Engineer: How does a nanobody hold a surface that mixes aromatic rings, arginines and exposed backbone groups, each with different chemical needs? That is the problem at this site on a bacterial SnoaL-like domain-containing protein.

The target sequence is: MADVILSIPDARRIAEDWVAAWNTRDLERILSHYAEDVVFFSPSVVTRYGEPTGVLRGKHALREHFRQGLETFGANVRFTILDVLSGVNGYTVYYSRENGAAVVDTVVVDALGKGVQVHAHYRAA

The starting nanobody is: DVQLVESGGGVVQPGGSLRLSCVASGYTFSEYLHGWYRQAPGKEREKVAHIYVNGKTDYADSAKGRFTISRDESKNTVYLQMNSLRPEDTAAYYCRAVHWTGLYDYWGQGTLVTVSS

The two are predicted to dock like this:
Amino acid sequence: MADVILSIPDARRIAEDWVAAWNTRDLERILSHYAEDVVFFSPSVVTRYGEPTGVLRGKHALREHFRQGLETFGANVRFTILDVLSGVNGYTVYYSRENGAAVVDTVVVDALGKGVQVHAHYRAA
Amino acid sequence: DVQLVESGGGVVQPGGSLRLSCVASGYTFSEYLHGWYRQAPGKEREKVAHIYVNGKTDYADSAKGRFTISRDESKNTVYLQMNSLRPEDTAAYYCRAVHWTGLYDYWGQGTLVTVSS
């Protein structure tokens, strides 16, 4: 039986690679953290696409979402980890953006550590 | 020092056309969705049209087929082309900008549109 509690070192390793992928603007490395059937919840889905549920389904939709995010922010992307929390089949990464805003992504992972459900929450700078 | 400045309102006869403009400053234009809202006397403010960060548009049912929202990023300007105007379109029209995170939400001062014979 796989351990359902993600260890703090494992959660931190995943989060650090994910942040490094964003900070190098490596779209495919970013996407490697997500399952093919990922479900992604974010206010940006409402404001970027006009999707009133705030939900994207599937890695293909998420790829386009992140591609547009990289286009919008350009070379200014800079994520800094503030904390990483672990839970049952998941983790939370608390990080700051280049503009001082803070974000919490709560992630449910599959057996390979890939995100299957993600909830993004924002605090203003 | 965020500003949204509307212009182009006025008095027109039924069936006429107007083009509203909203010039934005003080923020990165491409990071925001933009919209037009209106408020008629005695009514609540209502959405007319949105243009989202990705360029997709949507419209209230009352505006579909008659109004067109567009933007020019090089001029930091959002437009509302209003055709086939009706007396019920009489309202103050407001420009709105919402950051892609949803956390910043700005309104212009409004421009008055009056449709009467």
């Amino acid at each position: 039986m796989a351990d359902v509690i993600l260890s703090i070192p494992d959660a931190r390793r995943i989060a650090e690679d994910w942040v490094a992928a964003w900070n190098t603007r490596d779209l495919e490395r970013i996407l490697s953290h997500y399952a093919e059937d990922v479900v992604f919840f974010s206010p940006s889905v409402v404001t970027r696409y006009g999707e009133p549920t705030g939900v994207l389904r599937g890695k293909h939709a998420l790829r386009e979402h992140f591609r547009q995010g990289l286009e919008t922010f350009g070379a200014n992307v800079r994520f800094t980890i503030l904390d990483v929390l672990s839970g049952v089949n998941g983790y939370t990464v608390y990080y700051s953006r280049e503009n001082g805003a803070a974000v919490v992504d709560t992630v449910v992972v599959d057996a390979l550590g890939k995100g299957v459900q993600v909830h993004a929450h924002y605090r203003a700078a | 020092d965020v500003q949204l400045v509307e212009s182009g309102g006025g008095v027109v006869q039924p069936g006429g056309s107007l083009r509203l403009s909203c010039v934005a400053s003080g923020y990165t234009f491409s990071e925001y969705l933009h919209g037009w809202y209106r408020q008629a006397p005695g009514k609540e403010r209502e959405k007319v049209a949105h243009i989202y960060v990705n360029g997709k548009t949507d419209y209230a049912d009352s505006a579909k087929g008659r109004f067109t929202i567009s933007r020019d990023e090089s001029k930091n300007t959002v437009y509302l082309q209003m055709n086939s105007l009706r007396p019920e379109d009489t309202a103050a029209y407001y420009c709105r900008a919402v950051h892609w995170t949803g956390l910043y939400d700005y309104w212009g001062q409004g421009t008055l549109v009056t449709v009467s014979s």

Analyst: It has to balance nonpolar contact with hydrogen bonding. Every structure and outcome here is a computed prediction, with nothing measured experimentally. Numbering runs sequentially along each chain and follows no antibody scheme.

Engineer: In the binder, Tyr52 in CDR2 lies against target Thr47, Tyr49 and Gly50, and Thr101 in CDR3 meets target Tyr122. What about Tyr52 to Trp with Thr101 to Leu?

Analyst: The variant ranks lower, so the starting design remains our baseline, the best so far. No reliable binding arrangement emerges. Both side chains grow, so crowding is plausible, but neither swap can be singled out.

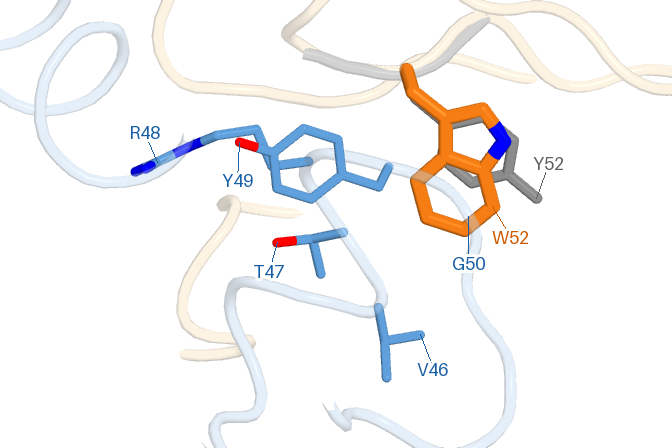
Binder Tyr52 to Trp is overlaid on the baseline pose near target Thr47, Tyr49 and Gly50, with the old side chain gray, the new one orange and target residues blue. Dashes in these pictures mark polar contacts in a single prediction; the discussion ignores those that don't recur across predictions.

Engineer: Binder Leu33 in CDR1 also touches target Thr47. How does Leu33 to Asn fare with Tyr52 to Arg?

Analyst: It ranks lower and is set aside. The new contacts are uncertain. Making both neighbours of target Thr47 more polar may sacrifice nonpolar packing.

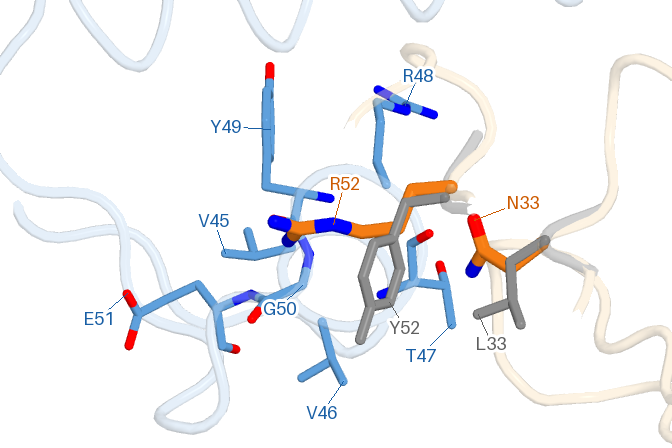
Binder Leu33 to Asn and Tyr52 to Arg are overlaid on the baseline pose beside target Val45 through Glu51.

Engineer: Binder Val53 contacts target Thr47 and Arg48, with a backbone-to-backbone hydrogen bond to Thr47. Binder Leu103 rests on target Tyr122, Arg123 and Ala124. What of Val53 to Ile with Leu103 to Glu?

Analyst: This pair is expected to enhance affinity and becomes the baseline. Ile53 keeps valine's contacts. Glu103 leaves target Tyr122, stays against the other two and hydrogen-bonds to the Ala124 backbone, while binder Asn54 loses a hydrogen bond to the backbone of target Arg48. Fuller packing by isoleucine or the new bond could be responsible.

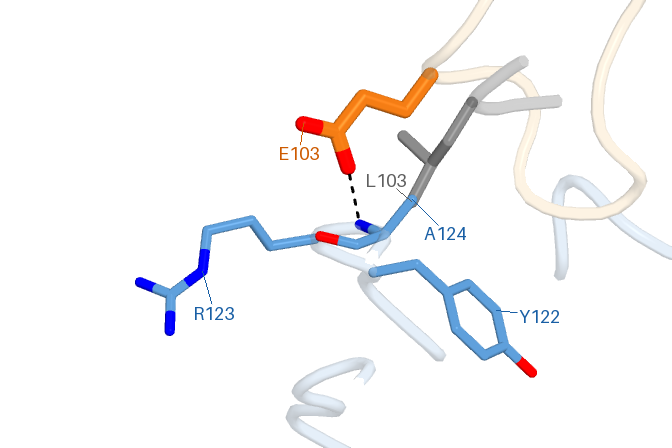
Binder Leu103 to Glu is shown with target Tyr122, Arg123 and Ala124.

Engineer: Binder Tyr52 now sits on target Tyr49 and Gly50, and Ile53 on target Thr47 and Arg48. Suppose we combine Tyr52 to Phe with Ile53 to Lys.

Analyst: That ranks far lower, and the binder cannot be placed with confidence. Lysine's positive charge beside target Arg48 is a plausible cause, although this variant also removes the tyrosine hydroxyl.

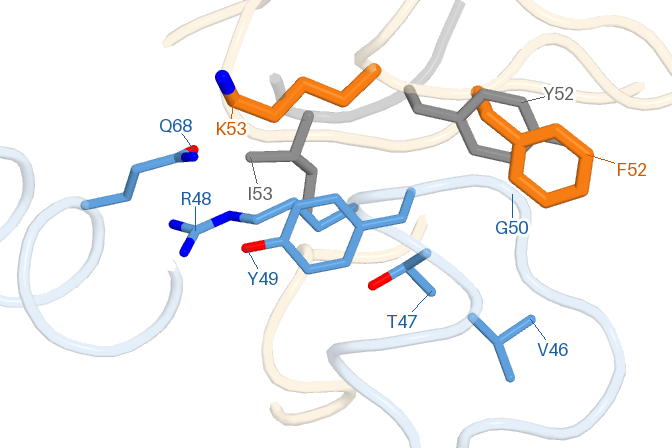
Binder Tyr52 to Phe and Ile53 to Lys are shown with target Val46 through Gly50 and Gln68.

Engineer: What does Leu33 to Pro do to the binder, where leucine leans on target Thr47?

Analyst: It is expected to reduce affinity sharply, and no dependable complex is predicted. Proline restricts the backbone and lacks an amide hydrogen, so it may distort the end of CDR1 as well as shorten the reach toward the target.

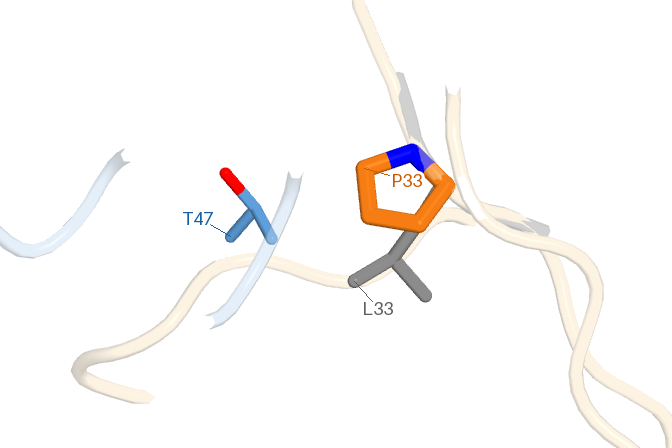
Binder Leu33 to Pro is overlaid on the baseline pose beside target Thr47.

Engineer: Binder Thr101 touches target Tyr122, while binder Tyr104 touches target Ala124 and hydrogen-bonds to the Ala125 backbone. How about Thr101 to Val with Tyr104 to Asp?

Analyst: The variant ranks lower, so the baseline stands. Val101 still meets target Tyr122, but Asp104 makes no lasting contact, and binder Glu103 loses its bond to target Ala124. Removing the ring probably loosens this part of CDR3, though valine may contribute.

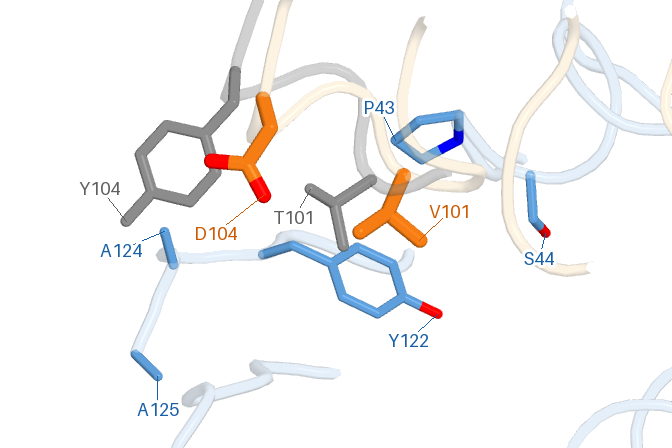
Binder Thr101 to Val and Tyr104 to Asp are shown near target Tyr122, Ala124 and Ala125.

Engineer: Take Tyr52 to Phe with Tyr104 to Phe. The first tyrosine covers target Tyr49 and Gly50, and the second reaches target Ala124 and Ala125.

Analyst: The ranking is about the same, and the baseline keeps both tyrosines. Both rings hold their packing, and binder Glu103 gains contact with target Tyr122. The bond to target Ala125 disappears, as does one from binder Lys56 to the backbone of target Tyr49. The hydroxyls therefore look dispensable, which points to Lys53 as the trouble in the earlier Phe52 variant.

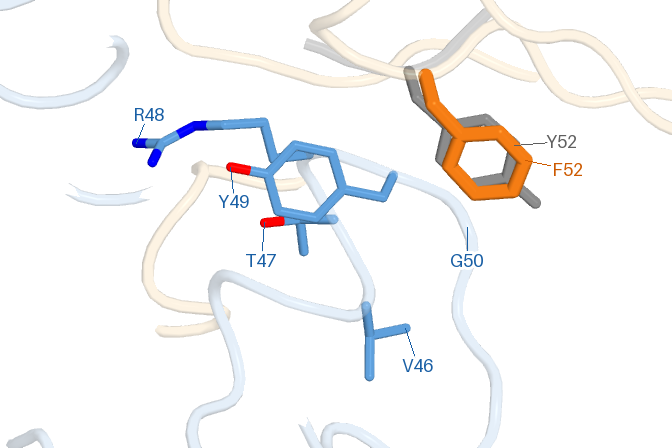
Binder Tyr52 to Phe is shown with target Val46 through Gly50.

Engineer: Binder Ile53 bonds through its backbone to target Thr47 and lies against Arg48. What happens with Ile53 to Pro?

Analyst: It ranks far lower, with no trustworthy placement on the target. Proline cannot donate a backbone hydrogen bond, so it may break the pairing with target Thr47 or bend CDR2 away.

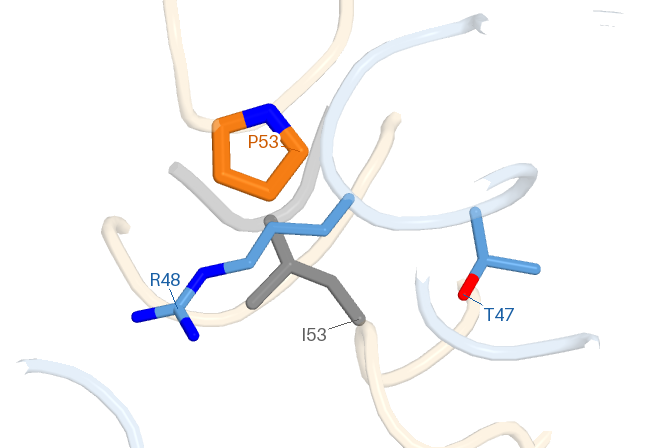
Binder Ile53 to Pro is shown with target Thr47 and Arg48.

Engineer: Binder Glu31 contacts target Phe73, and binder Thr101 contacts target Tyr122. What about Glu31 to Asp with Thr101 to Asp?

Analyst: Together they are expected to reduce affinity, and neither is kept. The geometry is too uncertain to read. Aspartate carries its charge on a short side chain and may pack poorly against either aromatic ring.

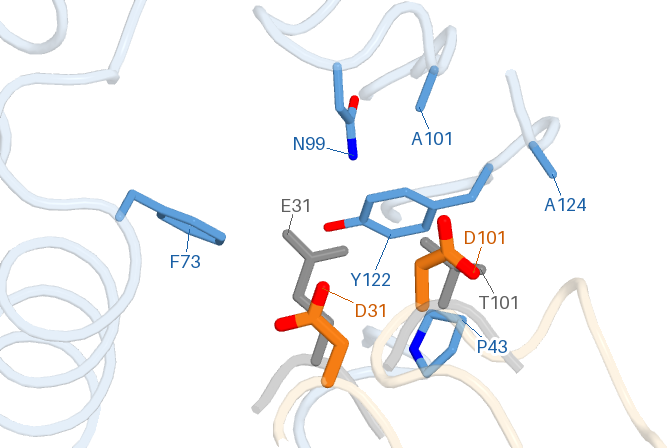
Binder Glu31 to Asp and Thr101 to Asp are shown near target Phe73, Asn99 and Tyr122.

Engineer: Binder His99 in CDR3 only grazes target Thr47. How does His99 to Asp compare?

Analyst: It ranks higher, and Asp99 joins the baseline. Aspartate is just as marginal against target Thr47, so the contacts do not explain the gain. An effect on loop shape or overall charge is possible.

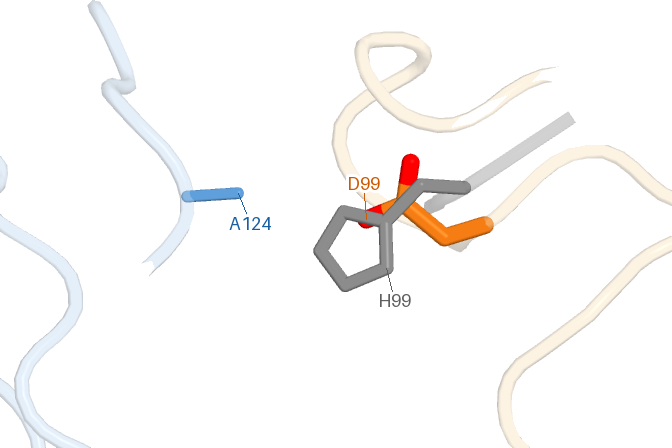
Binder His99 to Asp is shown with target Ala124.

Engineer: Back at the binder leucine against target Thr47, what about Leu33 to Ile?

Analyst: That ranks far lower and leaves the binding mode unresolved. The two residues are equal in size and similarly nonpolar, so shape is the likely issue. Isoleucine branches right next to the backbone, which may not fit here.

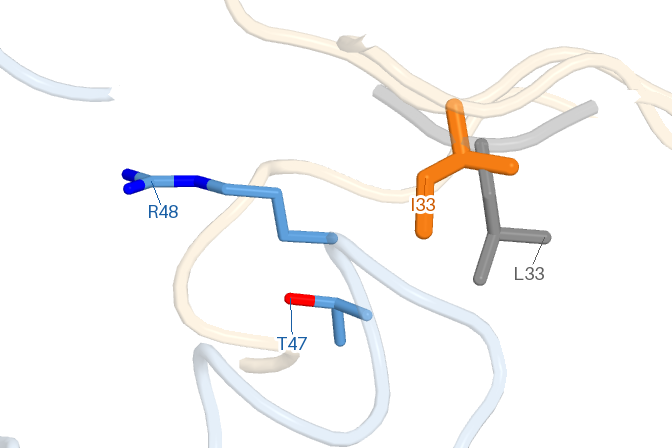
Binder Leu33 to Ile is shown with target Thr47 and Arg48.

Engineer: In this baseline, binder Tyr52 touches target Thr47, Tyr49 and Gly50, and binder Tyr104 still engages target Ala124 and Ala125. What follows from Tyr52 to Ala with Tyr104 to Gln?

Analyst: The pair is expected to reduce affinity greatly, and no new contacts can be assigned reliably. Since phenylalanine is tolerated at both positions, at least one of the rings probably matters.

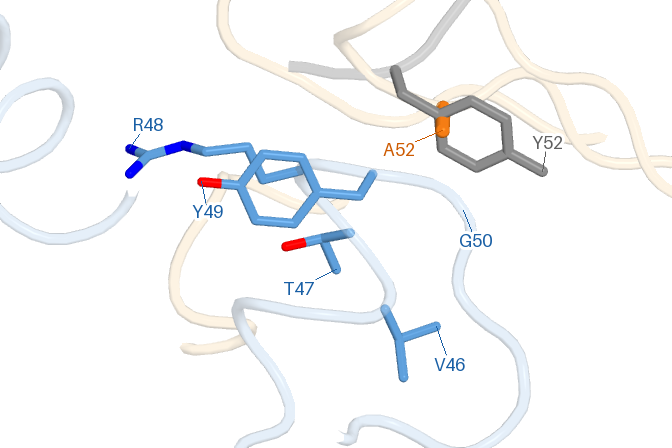
Binder Tyr52 to Ala is shown with target Val46 through Gly50.

Engineer: Binder Trp100 sits among target Ser44, Phe73, Arg97 and Tyr122, and its backbone hydrogen-bonds to target Thr47. What does Trp100 to Tyr give?

Analyst: A variant that ranks lower, so tryptophan stays. Tyr100 retains the Thr47 bond and the contacts with Phe73 and Tyr122. It adds a backbone-to-backbone bond with target Ser44 and a hydrogen bond to target Arg97, which also forms a salt bridge with binder Glu31. These polar gains apparently cannot replace the broad indole surface, perhaps because polar groups must shed water to pair up.

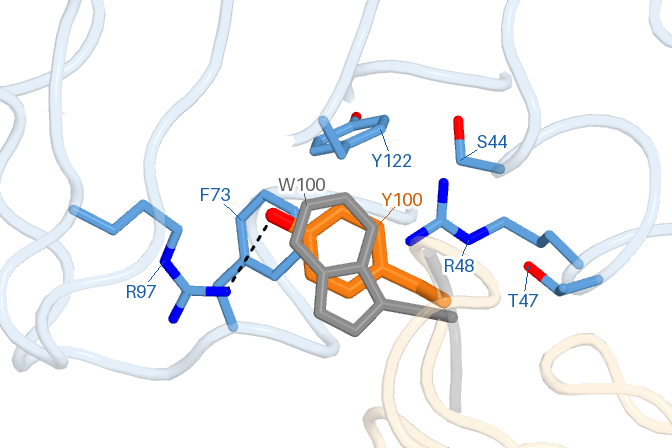
Binder Trp100 to Tyr is shown among target Ser44, Thr47, Phe73, Arg97 and Tyr122.

Engineer: Binder Ser30 just brushes target Thr72, and binder Leu33 rests on target Thr47. How about Ser30 to Arg with Leu33 to Tyr?

Analyst: This ranks higher, and both swaps enter the baseline. Arg30 lies along target Thr72 and hydrogen-bonds to its backbone, while Tyr33 maintains the Thr47 contact. Arginine's reach may add an anchor, and tyrosine may offer more surface without branching beside the backbone. Their shares of the gain are unknown.

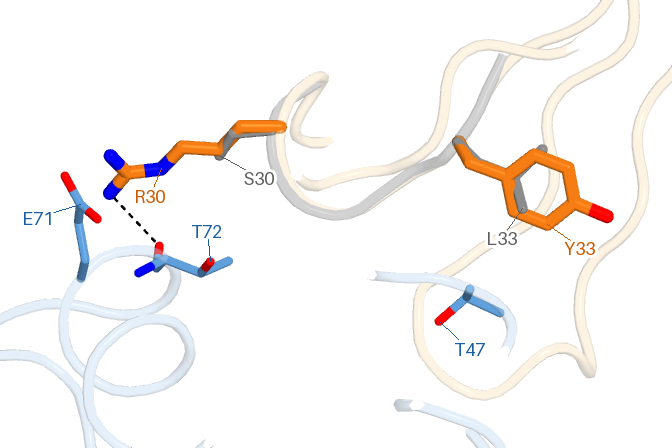
Binder Ser30 to Arg and Leu33 to Tyr are shown with target Thr47, Glu71 and Thr72.

Engineer: With binder Tyr33 on target Thr47, and binder Glu103 touching target Arg123 and bonded to Ala124, what about Tyr33 to Trp plus Glu103 to Leu?

Analyst: Predicted affinity is essentially unchanged, so the baseline holds. Trp33 still meets target Thr47. Leu103 gives up the hydrogen bond but adds contact with target Tyr122. Position 33 seems to have room for a larger ring, and position 103 may trade bonding for packing, though opposing effects could be cancelling.

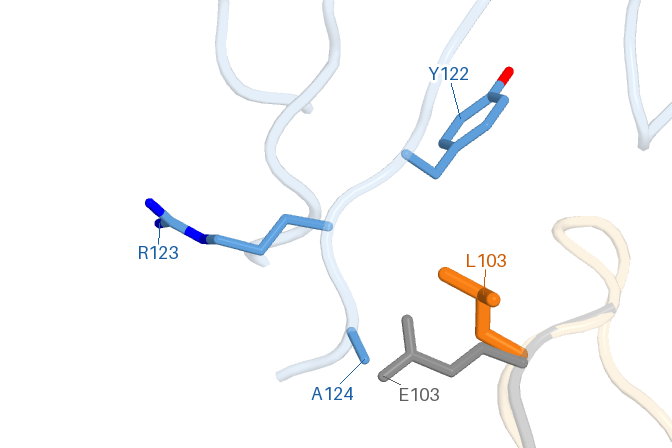
Binder Glu103 to Leu is shown with target Tyr122, Arg123 and Ala124.

Engineer: Suppose Glu103 to Leu comes with Trp100 to Met, replacing the ring among target Ser44, Phe73, Arg97 and Tyr122.

Analyst: That variant ranks lower. Met100 keeps target Ser44, Phe73 and the Thr47 bond, but loses Arg97 and Tyr122. Leu103 again spans target Tyr122 through Ala124, and binder Glu31 picks up target Thr72. Because Leu103 also appears in a neutral variant, the missing indole is the likelier cause.

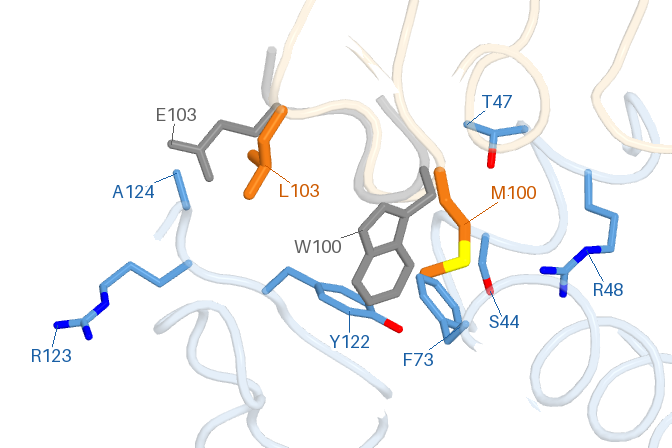
Binder Trp100 to Met and Glu103 to Leu are shown near target Ser44, Phe73 and Tyr122 through Ala124.

Engineer: Binder Tyr52 lies over target Tyr49 and Gly50 in this baseline. What about Tyr52 to Lys alone?

Analyst: It ranks far lower, without a credible bound structure. A flexible, charged chain probably cannot replace a flat ring here, consistent with phenylalanine being the only replacement tried that appears in a tolerated variant.

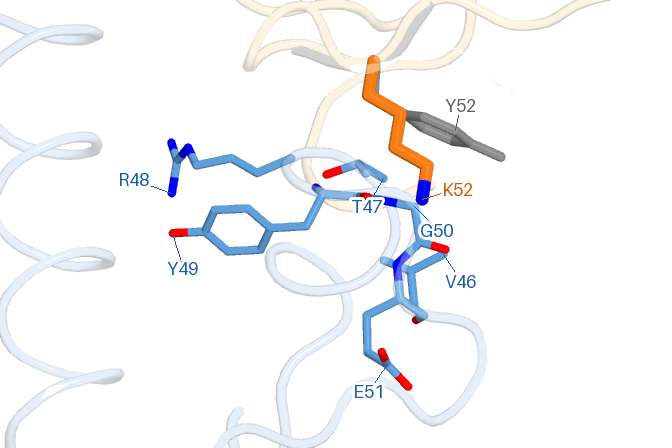
Binder Tyr52 to Lys is overlaid on the baseline pose beside target Val46 through Glu51.

Engineer: And Ile53 to Glu, where the binder's isoleucine meets target Thr47 and Arg48?

Analyst: It is expected to reduce affinity steeply, and its position on the target is uncertain. A nearby arginine does not guarantee a useful salt bridge. Variants with either charge here fare badly, suggesting that the position needs nonpolar packing around its backbone hydrogen bond.

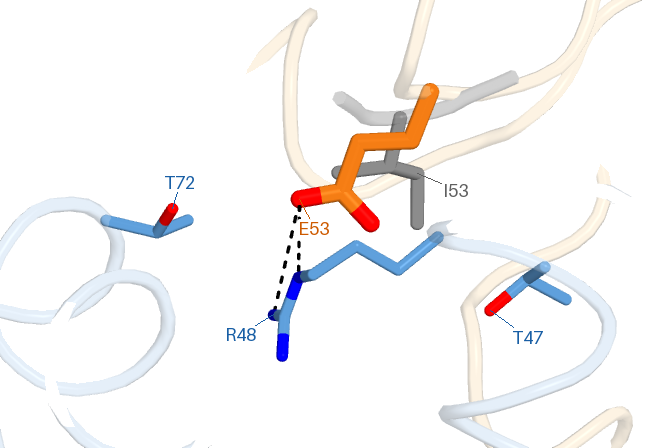
Binder Ile53 to Glu is shown with target Thr47, Arg48 and Thr72.

Engineer: Which design comes out best overall?

Analyst: The one carrying Ser30 to Arg, Leu33 to Tyr, Val53 to Ile, His99 to Asp and Leu103 to Glu. It ranks far higher than the start, and its interface is predicted with moderate confidence.

Its sequence is: DVQLVESGGGVVQPGGSLRLSCVASGYTFREYYHGWYRQAPGKEREKVAHIYINGKTDYADSAKGRFTISRDESKNTVYLQMNSLRPEDTAAYYCRAVDWTGEYDYWGQGTLVTVSS

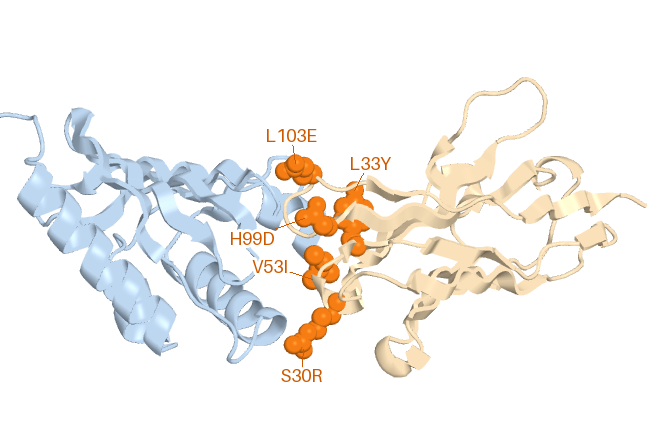
The whole final complex shows the target in pale blue and the binder in pale orange, with side chains that differ from the start as orange spheres.

Engineer: What does this target want from a binder?

Analyst: The predictions favor a CDR2 fitted against target Thr47 through Gly50, with backbone hydrogen bonds from binder Ile53 and Asn54. That means tyrosine or phenylalanine at binder position 52 and a nonpolar residue such as isoleucine at 53. In CDR3 they favor tryptophan at 100, spanning target Ser44, Phe73, Arg97 and Tyr122, aspartate at 99, and probably an aromatic ring at 104. Position 103 appears to accept glutamate or leucine. In CDR1 they favor Arg30 together with Tyr33, reaching target Thr72 and Thr47 respectively.

They disfavor charge at binder positions 52 and 53, proline at 33 or 53, isoleucine at 33, and smaller replacements for Trp100. Every variant that changes binder Thr101 ranks lower, but each carries a second swap, so keeping threonine there is only the cautious choice.